Biochemist: Which surface does this antibody Fv cover? The target is the proteinase inhibitor I42 chagasin domain-containing protein from Mycobacteroides.

Target sequence: MRGWGLAVLLVGAVGCSSPVEQVSPSRTPVSSPGADVVATDFDNGGRVQLRVGQVFDIVLADDYETTNCQWHDKNGYDWAVLQPLGSLYDPHKKPPDGSQNATYTSRFTAKGPGAVHVTLSEEDNAYPPRVARSFSIDVDVTTESVNS

Starting design: VH: EVQLQESGPSLVKPSQTLSLTCSVTGDSVTSQEWSWIRKFPGNKLEYMGYILYKRIRPYHPSLKSRISITRDTSKNQYYLQLNSVTTEDTATYYCASQFLTVWGAGTTVTVSS VL: DIVLTQSPATLSVTPGDSVSLSCRASQSVKSGLHWYQQKSHESPRLLIKYANELASGIPSRFSGSGSGTDFTLSINSVETEDFGMYFCQQMYSTPYTFGGGTKLEIK

Backbone model:
């Protein structure tokens, strides 16, 4: 009576072990309504430049329902330079690379001139948490550029 | 305009589970991080945790094993469960929006035999 | 855990006085410090966010200053409706923590 194949689905419960994650390159810019600048998984370890007053979104692949892991802003950067405005998990918005079924968005506003290093980590609920993936980006905020 | 209202029992016996409801109007329970905070006798405030969609974000470490925060999108509500309560869990419990900008009125829960 | 220490514990003043309330963090929270007012029988109300940004609908007699570890809430010309409890709170580092509060009372 009891089948062998389907009973083995339990493998996915160990930490943040994801289903197969594939990165399909996207050459098109990612749109995020209300944001002036958008970074994605492709910008991991990179750098972005903002002007004071701009809205900046970090949009990452996510699939909490499958992975049971959550993105967290690790903080530690100066909120007088880059101020967090909140985060959103959208179970119906796929990332541009098609690697996951959902997206996590962290939104910021460029508050004042300076440079910060932003780190996010995808963590399970263990204590201490285990990290499945990490994202980081250097953010430079300037006043308006002057080329005179 | 976002409004929050707590509801639940005012008296819970030791070792039982405290269950509270936060009703959200003016926004979706899935749109942001929704928090639970409590205020003990003597005016000490403690941040208990939050929920974003189905995802439960870090609880206060001292509560980790006893706390659960869940939601129901059809009722636009989110919930606090606190297991194995003692008299030390007697407090006024508040729900709050992201960054604690909007608070509910609070509900006082006494844990007593 | 980041400990927030508020002083004084109680401040007795006459309406019209200008006052300053202190909040000190055990380690830097940069600008991630917020101030709340709680009157008797009411829920807390956000006054100041991000150390110095006045929250929507809050009278301009309230202001905040400081960064890092030392923060101040100032009330210029205290009004009778201002009496109550004042709490600082940090959301810079988990677990998020609150100060012990300052009670502002009529002299």
């Amino acid at each position: 009576m009891r089948g062998w194949g389907l009973a083995v689905l339990l493998v996915g419960a160990v930490g943040c072990s994801s289903p197969v994650e594939q990165v399909s390159p996207s050459r098109t810019p990612v749109s995020s309504p209300g944001a002036d600048v958008v970074a994605t998984d492709f910008d991991n370890g990179g750098r972005v430049q903002l002007r004071v007053g701009q809205v900046f979104d970090i949009v990452l692949a996510d699939d909490y329902e499958t992975t049971n892991c959550q993105w967290h802003d690790k903080n530690g950067y100066d909120w007088a330079v880059l101020q967090p405005l909140g985060s959103l998990y959208d179970p119906h918005k796929k990332p541009p690379d098609g690697s996951q079924n959902a997206t996590y968005t962290s939104r910021f506003t460029a508050k004042g001139p300076g440079a910060v290093h932003v780190t996010l980590s995808e963590e399970d609920n263990a204590y201490p948490p285990r990290v499945a993936r990490s994202f980081s980006i250097d953010v430079d905020v300037t006043t308006e550029s002057v080329n005179s | 305009e976002v409004q929050l209202q707590e509801s639940g029992p005012s008296l819970v016996k030791p070792s039982q589970t405290l269950s509270l409801t936060c009703s959200v109007t003016g926004d979706s329970v899935t749109s942001q991080e929704w928090s639970w905070i409590r205020k003990f006798p003597g005016n000490k405030l403690e941040y208990m945790g939050y929920i974003l969609y189905k995802r439960i974000r870090p609880y206060h470490p001292s509560l980790k094993s006893r706390i659960s925060i869940t939601r129901d999108t059809s009722k636009n509500q989110y919930y606090l469960q606190l297991n194995s309560v003692t008299t030390e869990d007697t407090a006024t419990y508040y729900c709050a929006s992201q960054f604690l900008t909007v608070w509910g009125a609070g509900t006082t829960v006494t844990v007593s035999s | 855990d980041i400990v927030l220490t508020q002083s004084p514990a109680t401040l007795s003043v006459t309406p019209g006085d200008s006052v300053s309330l202190s909040c000190r963090a055990s380690q830097s929270v940069k600008s991630g410090l917020h101030w709340y007012q709680q009157k008797s029988h009411e829920s807390p109300r956000l006054l100041i966010k991000y150390a110095n940004e006045l929250a929507s609908g809050i009278p301009s007699r309230f202001s905040g200053s400081g960064s890092g570890t030392d923060f101040t809430l100032s009330i210029n010309s205290v009004e009778t409706e201002d009496f109550g409890m004042y709490f600082c709170q940090q959301m810079y580092s988990t677990p998020y923590t609150f100060g012990g509060g300052t009670k502002l009372e009529i002299k």

Structural biologist: It covers several strands and neighboring loops, where aromatic side chains lie among polar and charged ones. Heavy CDR2 meets target Y64, H72 and Y89, heavy CDR3 lies against target P84 to G86, and the light chain reaches target N75, W79 and K111. All structures and effects here are predicted, and none rests on measurement. Numbering runs sequentially along each chain, and binder residues are labelled heavy or light.

Biochemist: Is heavy R57F worth making?

Structural biologist: Probably, yes. A gain in binding is predicted. This CDR2 arginine hydrogen-bonds to target H72 and rests against it. Phenylalanine gives up the bond but keeps the packing, and heavy L52 gains contact with target Y104. A neutral ring may be the better partner for histidine. This mutant becomes the baseline, the design on which changes are made and against which they are judged.

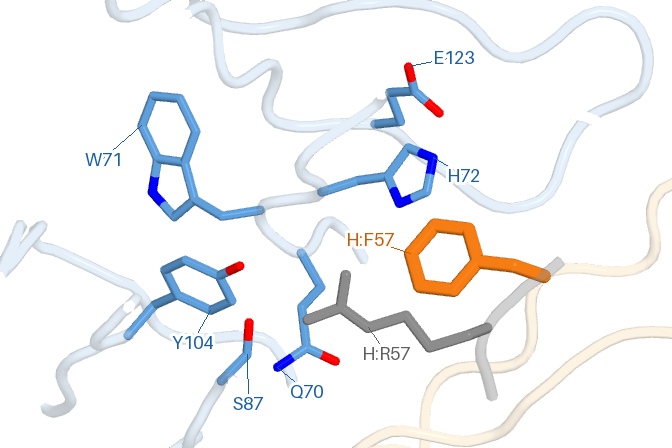
Heavy R57F near target H72 and Y104, with the old side chain gray, the new one orange and target residues blue. The close-ups each come from a single predicted structure, whose polar contacts are dashed; a bond that most other predictions lack is treated as absent in the text.

Biochemist: Is heavy E33L + light S31W bad news for binding?

Structural biologist: Yes, predicted binding suffers badly. Both CDR1 residues make hydrogen bonds in the baseline: heavy E33 to target S87, and light S31 to target D78 and the A80 backbone. The mutant cannot be placed reliably, so its contacts are unknown. Hydrophobic bulk may suit these polar sites poorly, but neither change can be blamed alone.

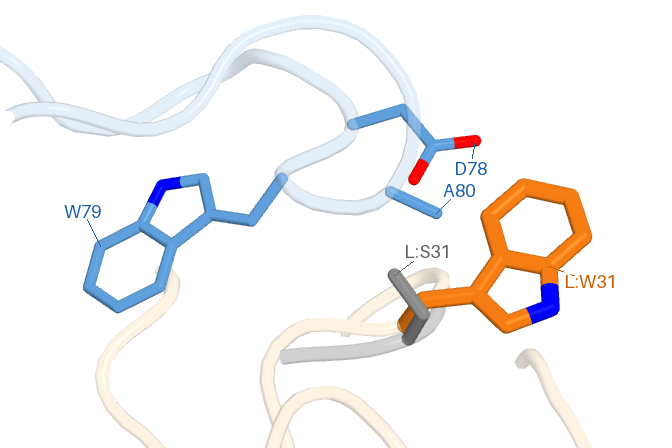
Light S31W beside target D78, W79 and A80.

Biochemist: Tighter or looser after heavy L52P?

Structural biologist: Much looser, by prediction. This CDR2 leucine sits against target S87 and Y104, and with proline no dependable complex emerges. Proline could both remove that packing and distort the backbone.

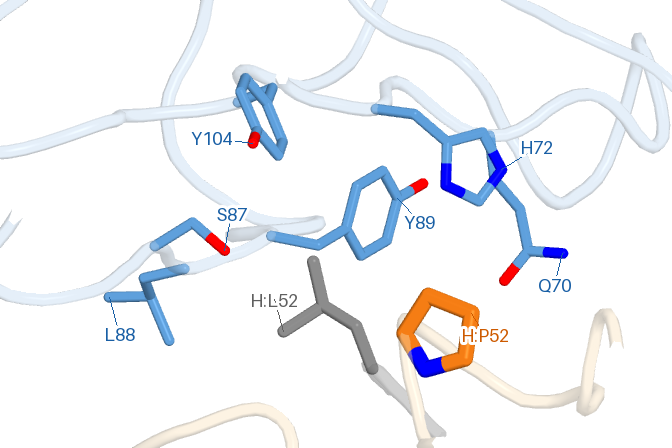
Heavy L52P with target S87, Y89 and Y104.

Biochemist: Would heavy S31R + heavy E33S be worthwhile?

Structural biologist: Probably not; binding is predicted to fall sharply. In CDR1, heavy S31 only grazes target S87, while arginine leans on target L88. But shortening heavy E33 to serine removes its hydrogen bond to target S87 and leaves no lasting contact. Target N75 also loses its bond to light Y96 and gains one to the light Y92 backbone. Both mutants that replace the glutamate fare badly, which suggests it matters, though neither isolates it.

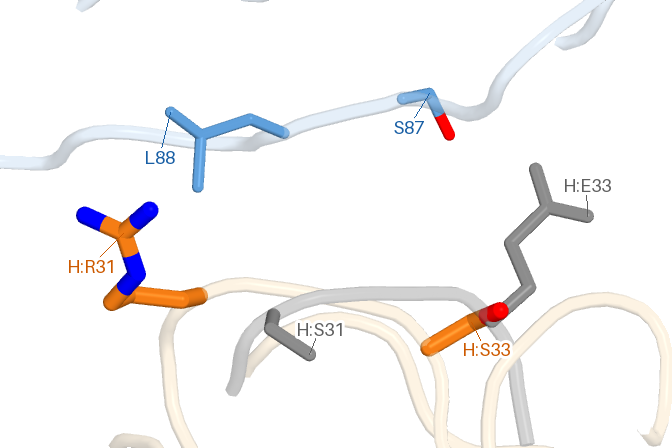
Heavy S31R + heavy E33S near target S87 and L88.

Biochemist: Does heavy Y53A hurt binding?

Structural biologist: Yes, a large loss is expected. This CDR2 tyrosine lies against target E65, Y89 and P91 and hydrogen-bonds to that glutamate. The alanine mutant has no trustworthy modelled position, but a methyl group presumably cannot cover the same surface.

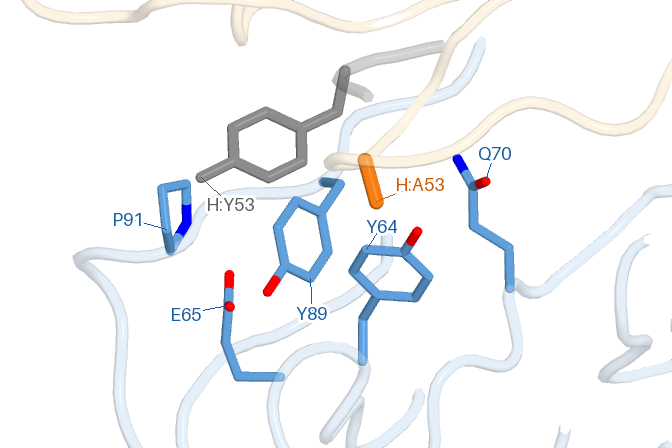
Heavy Y53A with target E65, Y89 and P91.

Biochemist: And heavy L52A, tighter or looser?

Structural biologist: Far looser in the prediction, again without a reliable arrangement of the complex. Alanine lacks proline's backbone constraint, so the simplest reading of both mutants is that leucine's bulk is needed against target S87 and Y104.

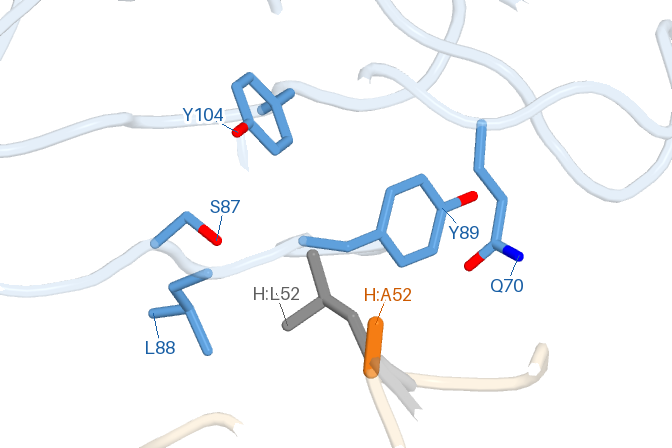
Heavy L52A near target S87, L88 and Y104.

Biochemist: Is there anything to gain from heavy Y53F?

Structural biologist: Not for binding; little difference is expected. Phenylalanine loses the hydrogen bond but still covers target E65, Y89 and P91, while heavy R55 picks up contacts with target E123 and D124. Set beside the alanine result, this suggests the ring matters much more than the hydroxyl. The baseline keeps tyrosine.

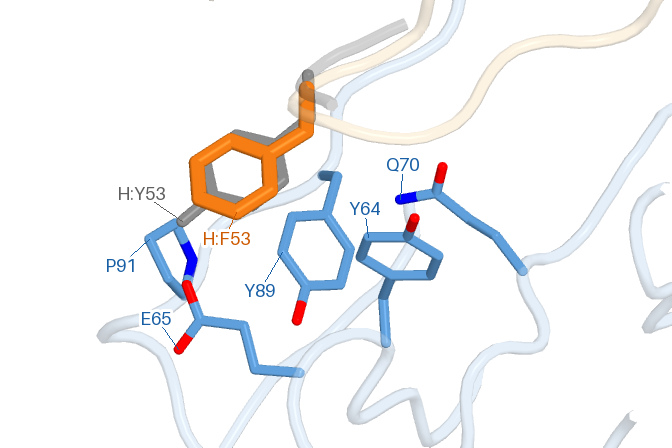
Heavy Y53F beside target E65, Y89 and P91.

Biochemist: Is heavy R55H bad news?

Structural biologist: No, good news: predicted binding rises. The CDR2 arginine touches target Y64, Q70 and N125, hydrogen-bonding to the last. Histidine keeps all three neighbors, adds target D124 and bonds to the target E123 backbone instead. A compact polar ring seems to fit this site better than a long charged chain. It joins heavy R57F in the baseline.

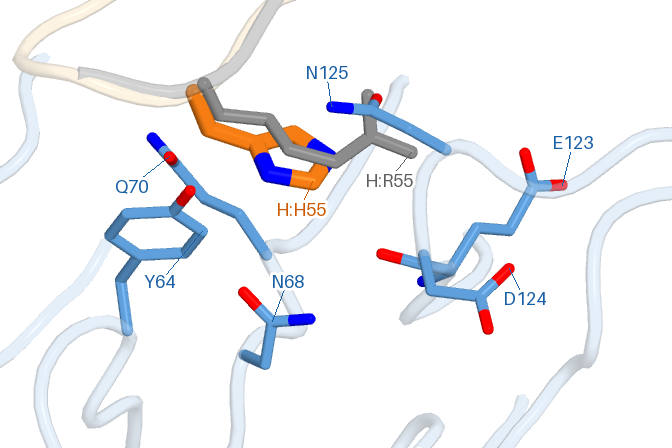
Heavy R55H among target Y64, Q70, E123, D124 and N125.

Biochemist: Does heavy F99M tighten or loosen binding?

Structural biologist: It is predicted to loosen it. The CDR3 phenylalanine spans target W79, P84, L85 and G86, whereas methionine reaches only L85. Heavy E33 and heavy L52 gain contacts, but heavy H55 and light Y50 each lose a hydrogen bond, and light M91 comes away from target W79. A broad, flat ring probably covers this patch better than a flexible chain, and phenylalanine stays.

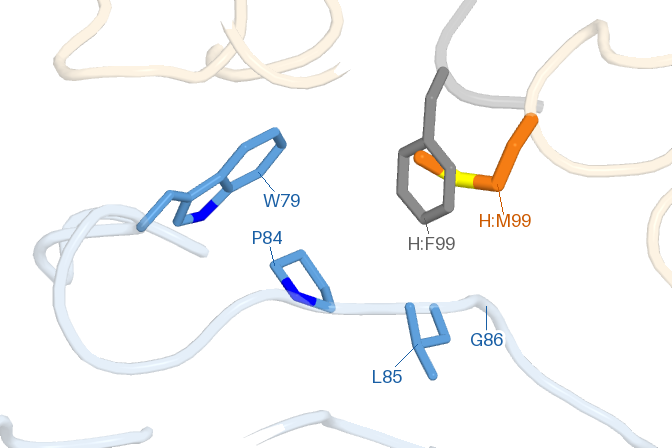
Heavy F99M with target W79, P84, L85 and G86.

Biochemist: What about heavy Q98R + light M91H? Worth it?

Structural biologist: Probably, yes; computed binding improves. Both are CDR3 positions. Heavy Q98 skims target G86 and S87, and arginine likewise only brushes target D73, N75 and S87. Light 91 rests on target W79 before and after. Elsewhere, heavy E33 settles against target S87 and bonds to its backbone, and heavy L52 reaches target L88. Positive charge near target D73 might help, but the credit belongs to the pair, and both enter the baseline.

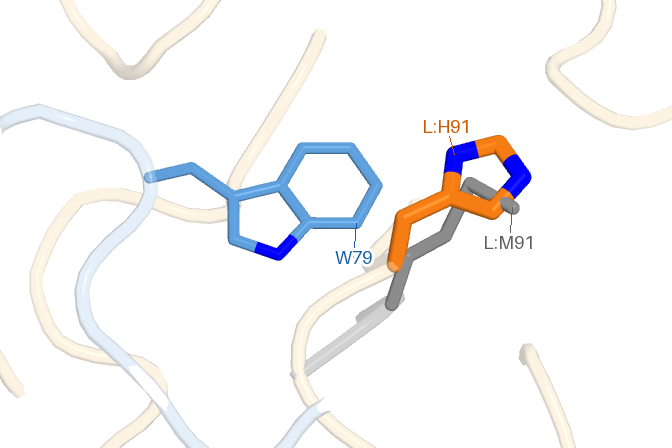
Light M91H beside target W79.

Biochemist: Does binding suffer with heavy I56P + light H91M?

Structural biologist: No, the prediction is neutral. Heavy 56, in CDR2, hardly reaches target N125 as either residue, and the restored light methionine still meets target W79. Heavy F99 gains contact with target G86, while light Y50 loses its bond to target Q83. This hints that light H91 is dispensable, though the proline could mask an effect. Neither change is kept.

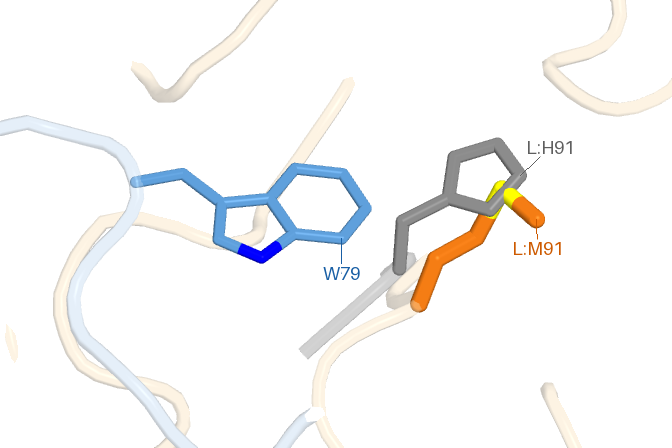
Light H91M next to target W79.

Biochemist: Tighter or looser with heavy Q32R?

Structural biologist: Neither, really, as modelled. Glutamine and arginine both make only glancing contact with target L88, so this CDR1 side chain probably contributes little. Heavy K64 gains a bond to the target N125 backbone, but the baseline stands.

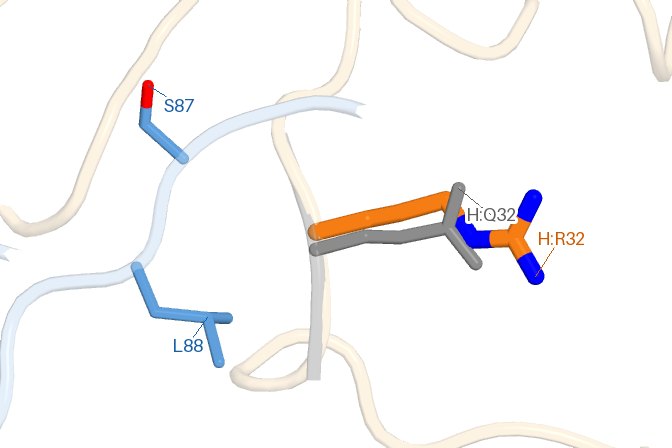
Heavy Q32R near target S87 and L88.

Biochemist: Would heavy S31G pay off?

Structural biologist: Probably not; binding is expected to fall. The serine just brushes target L88, while glycine forms a backbone-to-backbone hydrogen bond with target Y89. Heavy E33 and heavy F99 gain contacts too. However, bonds disappear between heavy H55 and target E123, light Y50 and target Q83, and light Y92 and target G76. The binder may shift to make the local bond at the expense of the wider interface. Serine stays.

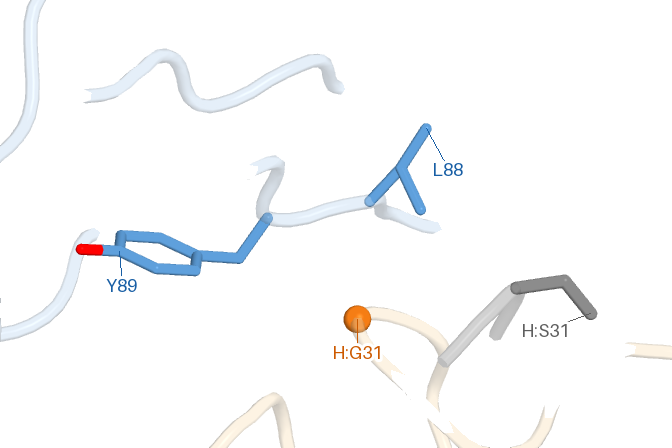
Heavy S31G near target L88 and Y89, with the old binder laid onto the new pose.

Biochemist: Is light S31R + light Y92M bad for binding?

Structural biologist: No, predicted binding is about level. At light 31, arginine trades serine's hydrogen bonds for a salt bridge to target D78 and packing against target A80. In light CDR3, methionine still lies on target G76 and Y77 but lacks tyrosine's bonds to the G76 backbone. Light K30 now bonds there, heavy K64 gains contacts with target N125 and A126, and heavy H55 loses its bond to target E123. Gains and losses may cancel, and the baseline is unchanged.

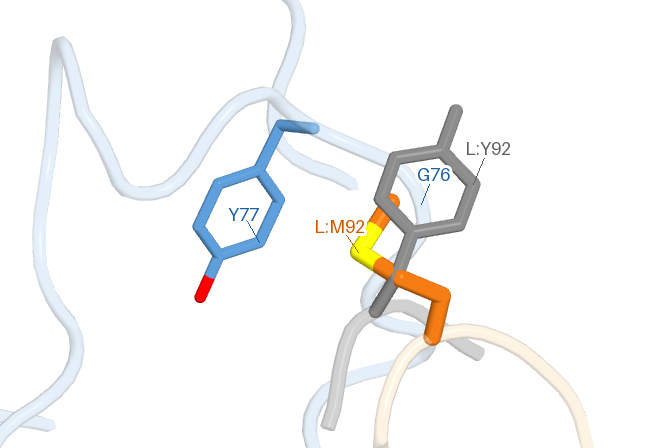
Light Y92M beside target G76 and Y77.

Biochemist: Which way does heavy T101D move binding?

Structural biologist: Neither way, by prediction. This CDR3 position makes no persistent target contact as threonine or aspartate, which probably explains its tolerance. Heavy F99 gains contact with target G86, but the change is not carried forward.

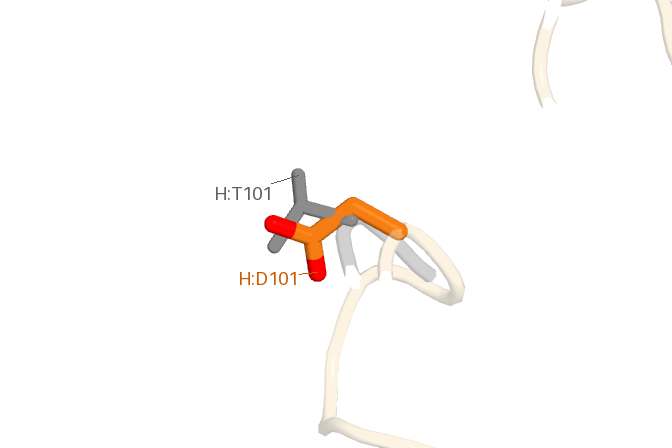
Heavy T101D, with no target residue close enough to be drawn.

Biochemist: Is the reversal, heavy F57R, worth making?

Structural biologist: Probably not; a steep drop in binding is predicted. Both residues lie against target H72, and arginine even adds a salt bridge to target E123. Yet heavy H55 loses its bond to that residue's backbone, heavy L52 its packing with target Y89, and heavy Y53 its packing with target E65. Arginine appears to unsettle the rest of CDR2, so phenylalanine stays.

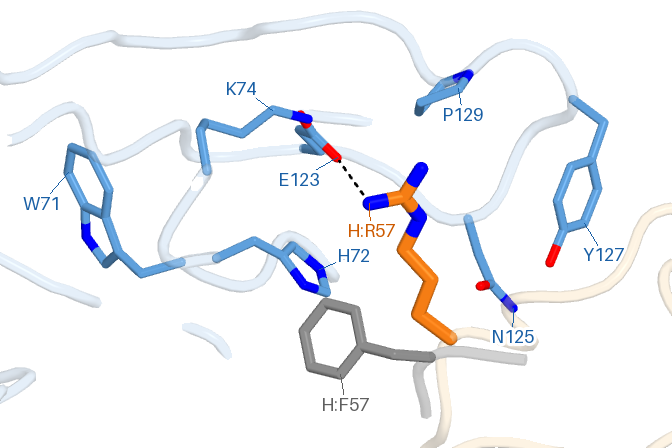
Heavy F57R with target H72, E123 and N125.

Biochemist: Which design comes out best overall?

Structural biologist: The one carrying heavy R55H + heavy R57F + heavy Q98R + light M91H. It is predicted to bind far better than the start, and its interface is modelled with confidence.

Final design: VH: EVQLQESGPSLVKPSQTLSLTCSVTGDSVTSQEWSWIRKFPGNKLEYMGYILYKHIFPYHPSLKSRISITRDTSKNQYYLQLNSVTTEDTATYYCASRFLTVWGAGTTVTVSS VL: DIVLTQSPATLSVTPGDSVSLSCRASQSVKSGLHWYQQKSHESPRLLIKYANELASGIPSRFSGSGSGTDFTLSINSVETEDFGMYFCQQHYSTPYTFGGGTKLEIK

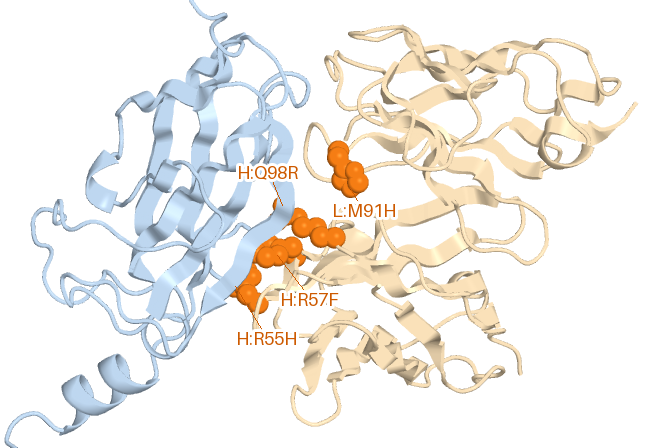
The whole final complex, with the target pale blue, the binder pale orange and side chains that differ from the start as orange spheres.

Biochemist: So what does this target want from a binder?

Structural biologist: The predictions favor a closely packed heavy CDR2: leucine at 52 against target S87 to Y89 and Y104, an aromatic ring at 53 over target Y89 and P91, histidine at 55 by the target E123 backbone, and phenylalanine at 57 on target H72. They also favor phenylalanine at heavy 99 against target W79 and P84, and heavy R98 with light H91, whose separate shares are unresolved. Glutamate at heavy 33 looks worth keeping for its bond to target S87, though that evidence comes from paired changes.

They argue against alanine or proline at heavy 52, alanine at heavy 53, arginine at heavy 57, methionine at heavy 99 and glycine at heavy 31. The changes at heavy 32 and 101, which scarcely reach the target, offer little. A new salt bridge or hydrogen bond is no guarantee of better predicted binding when contacts elsewhere give way.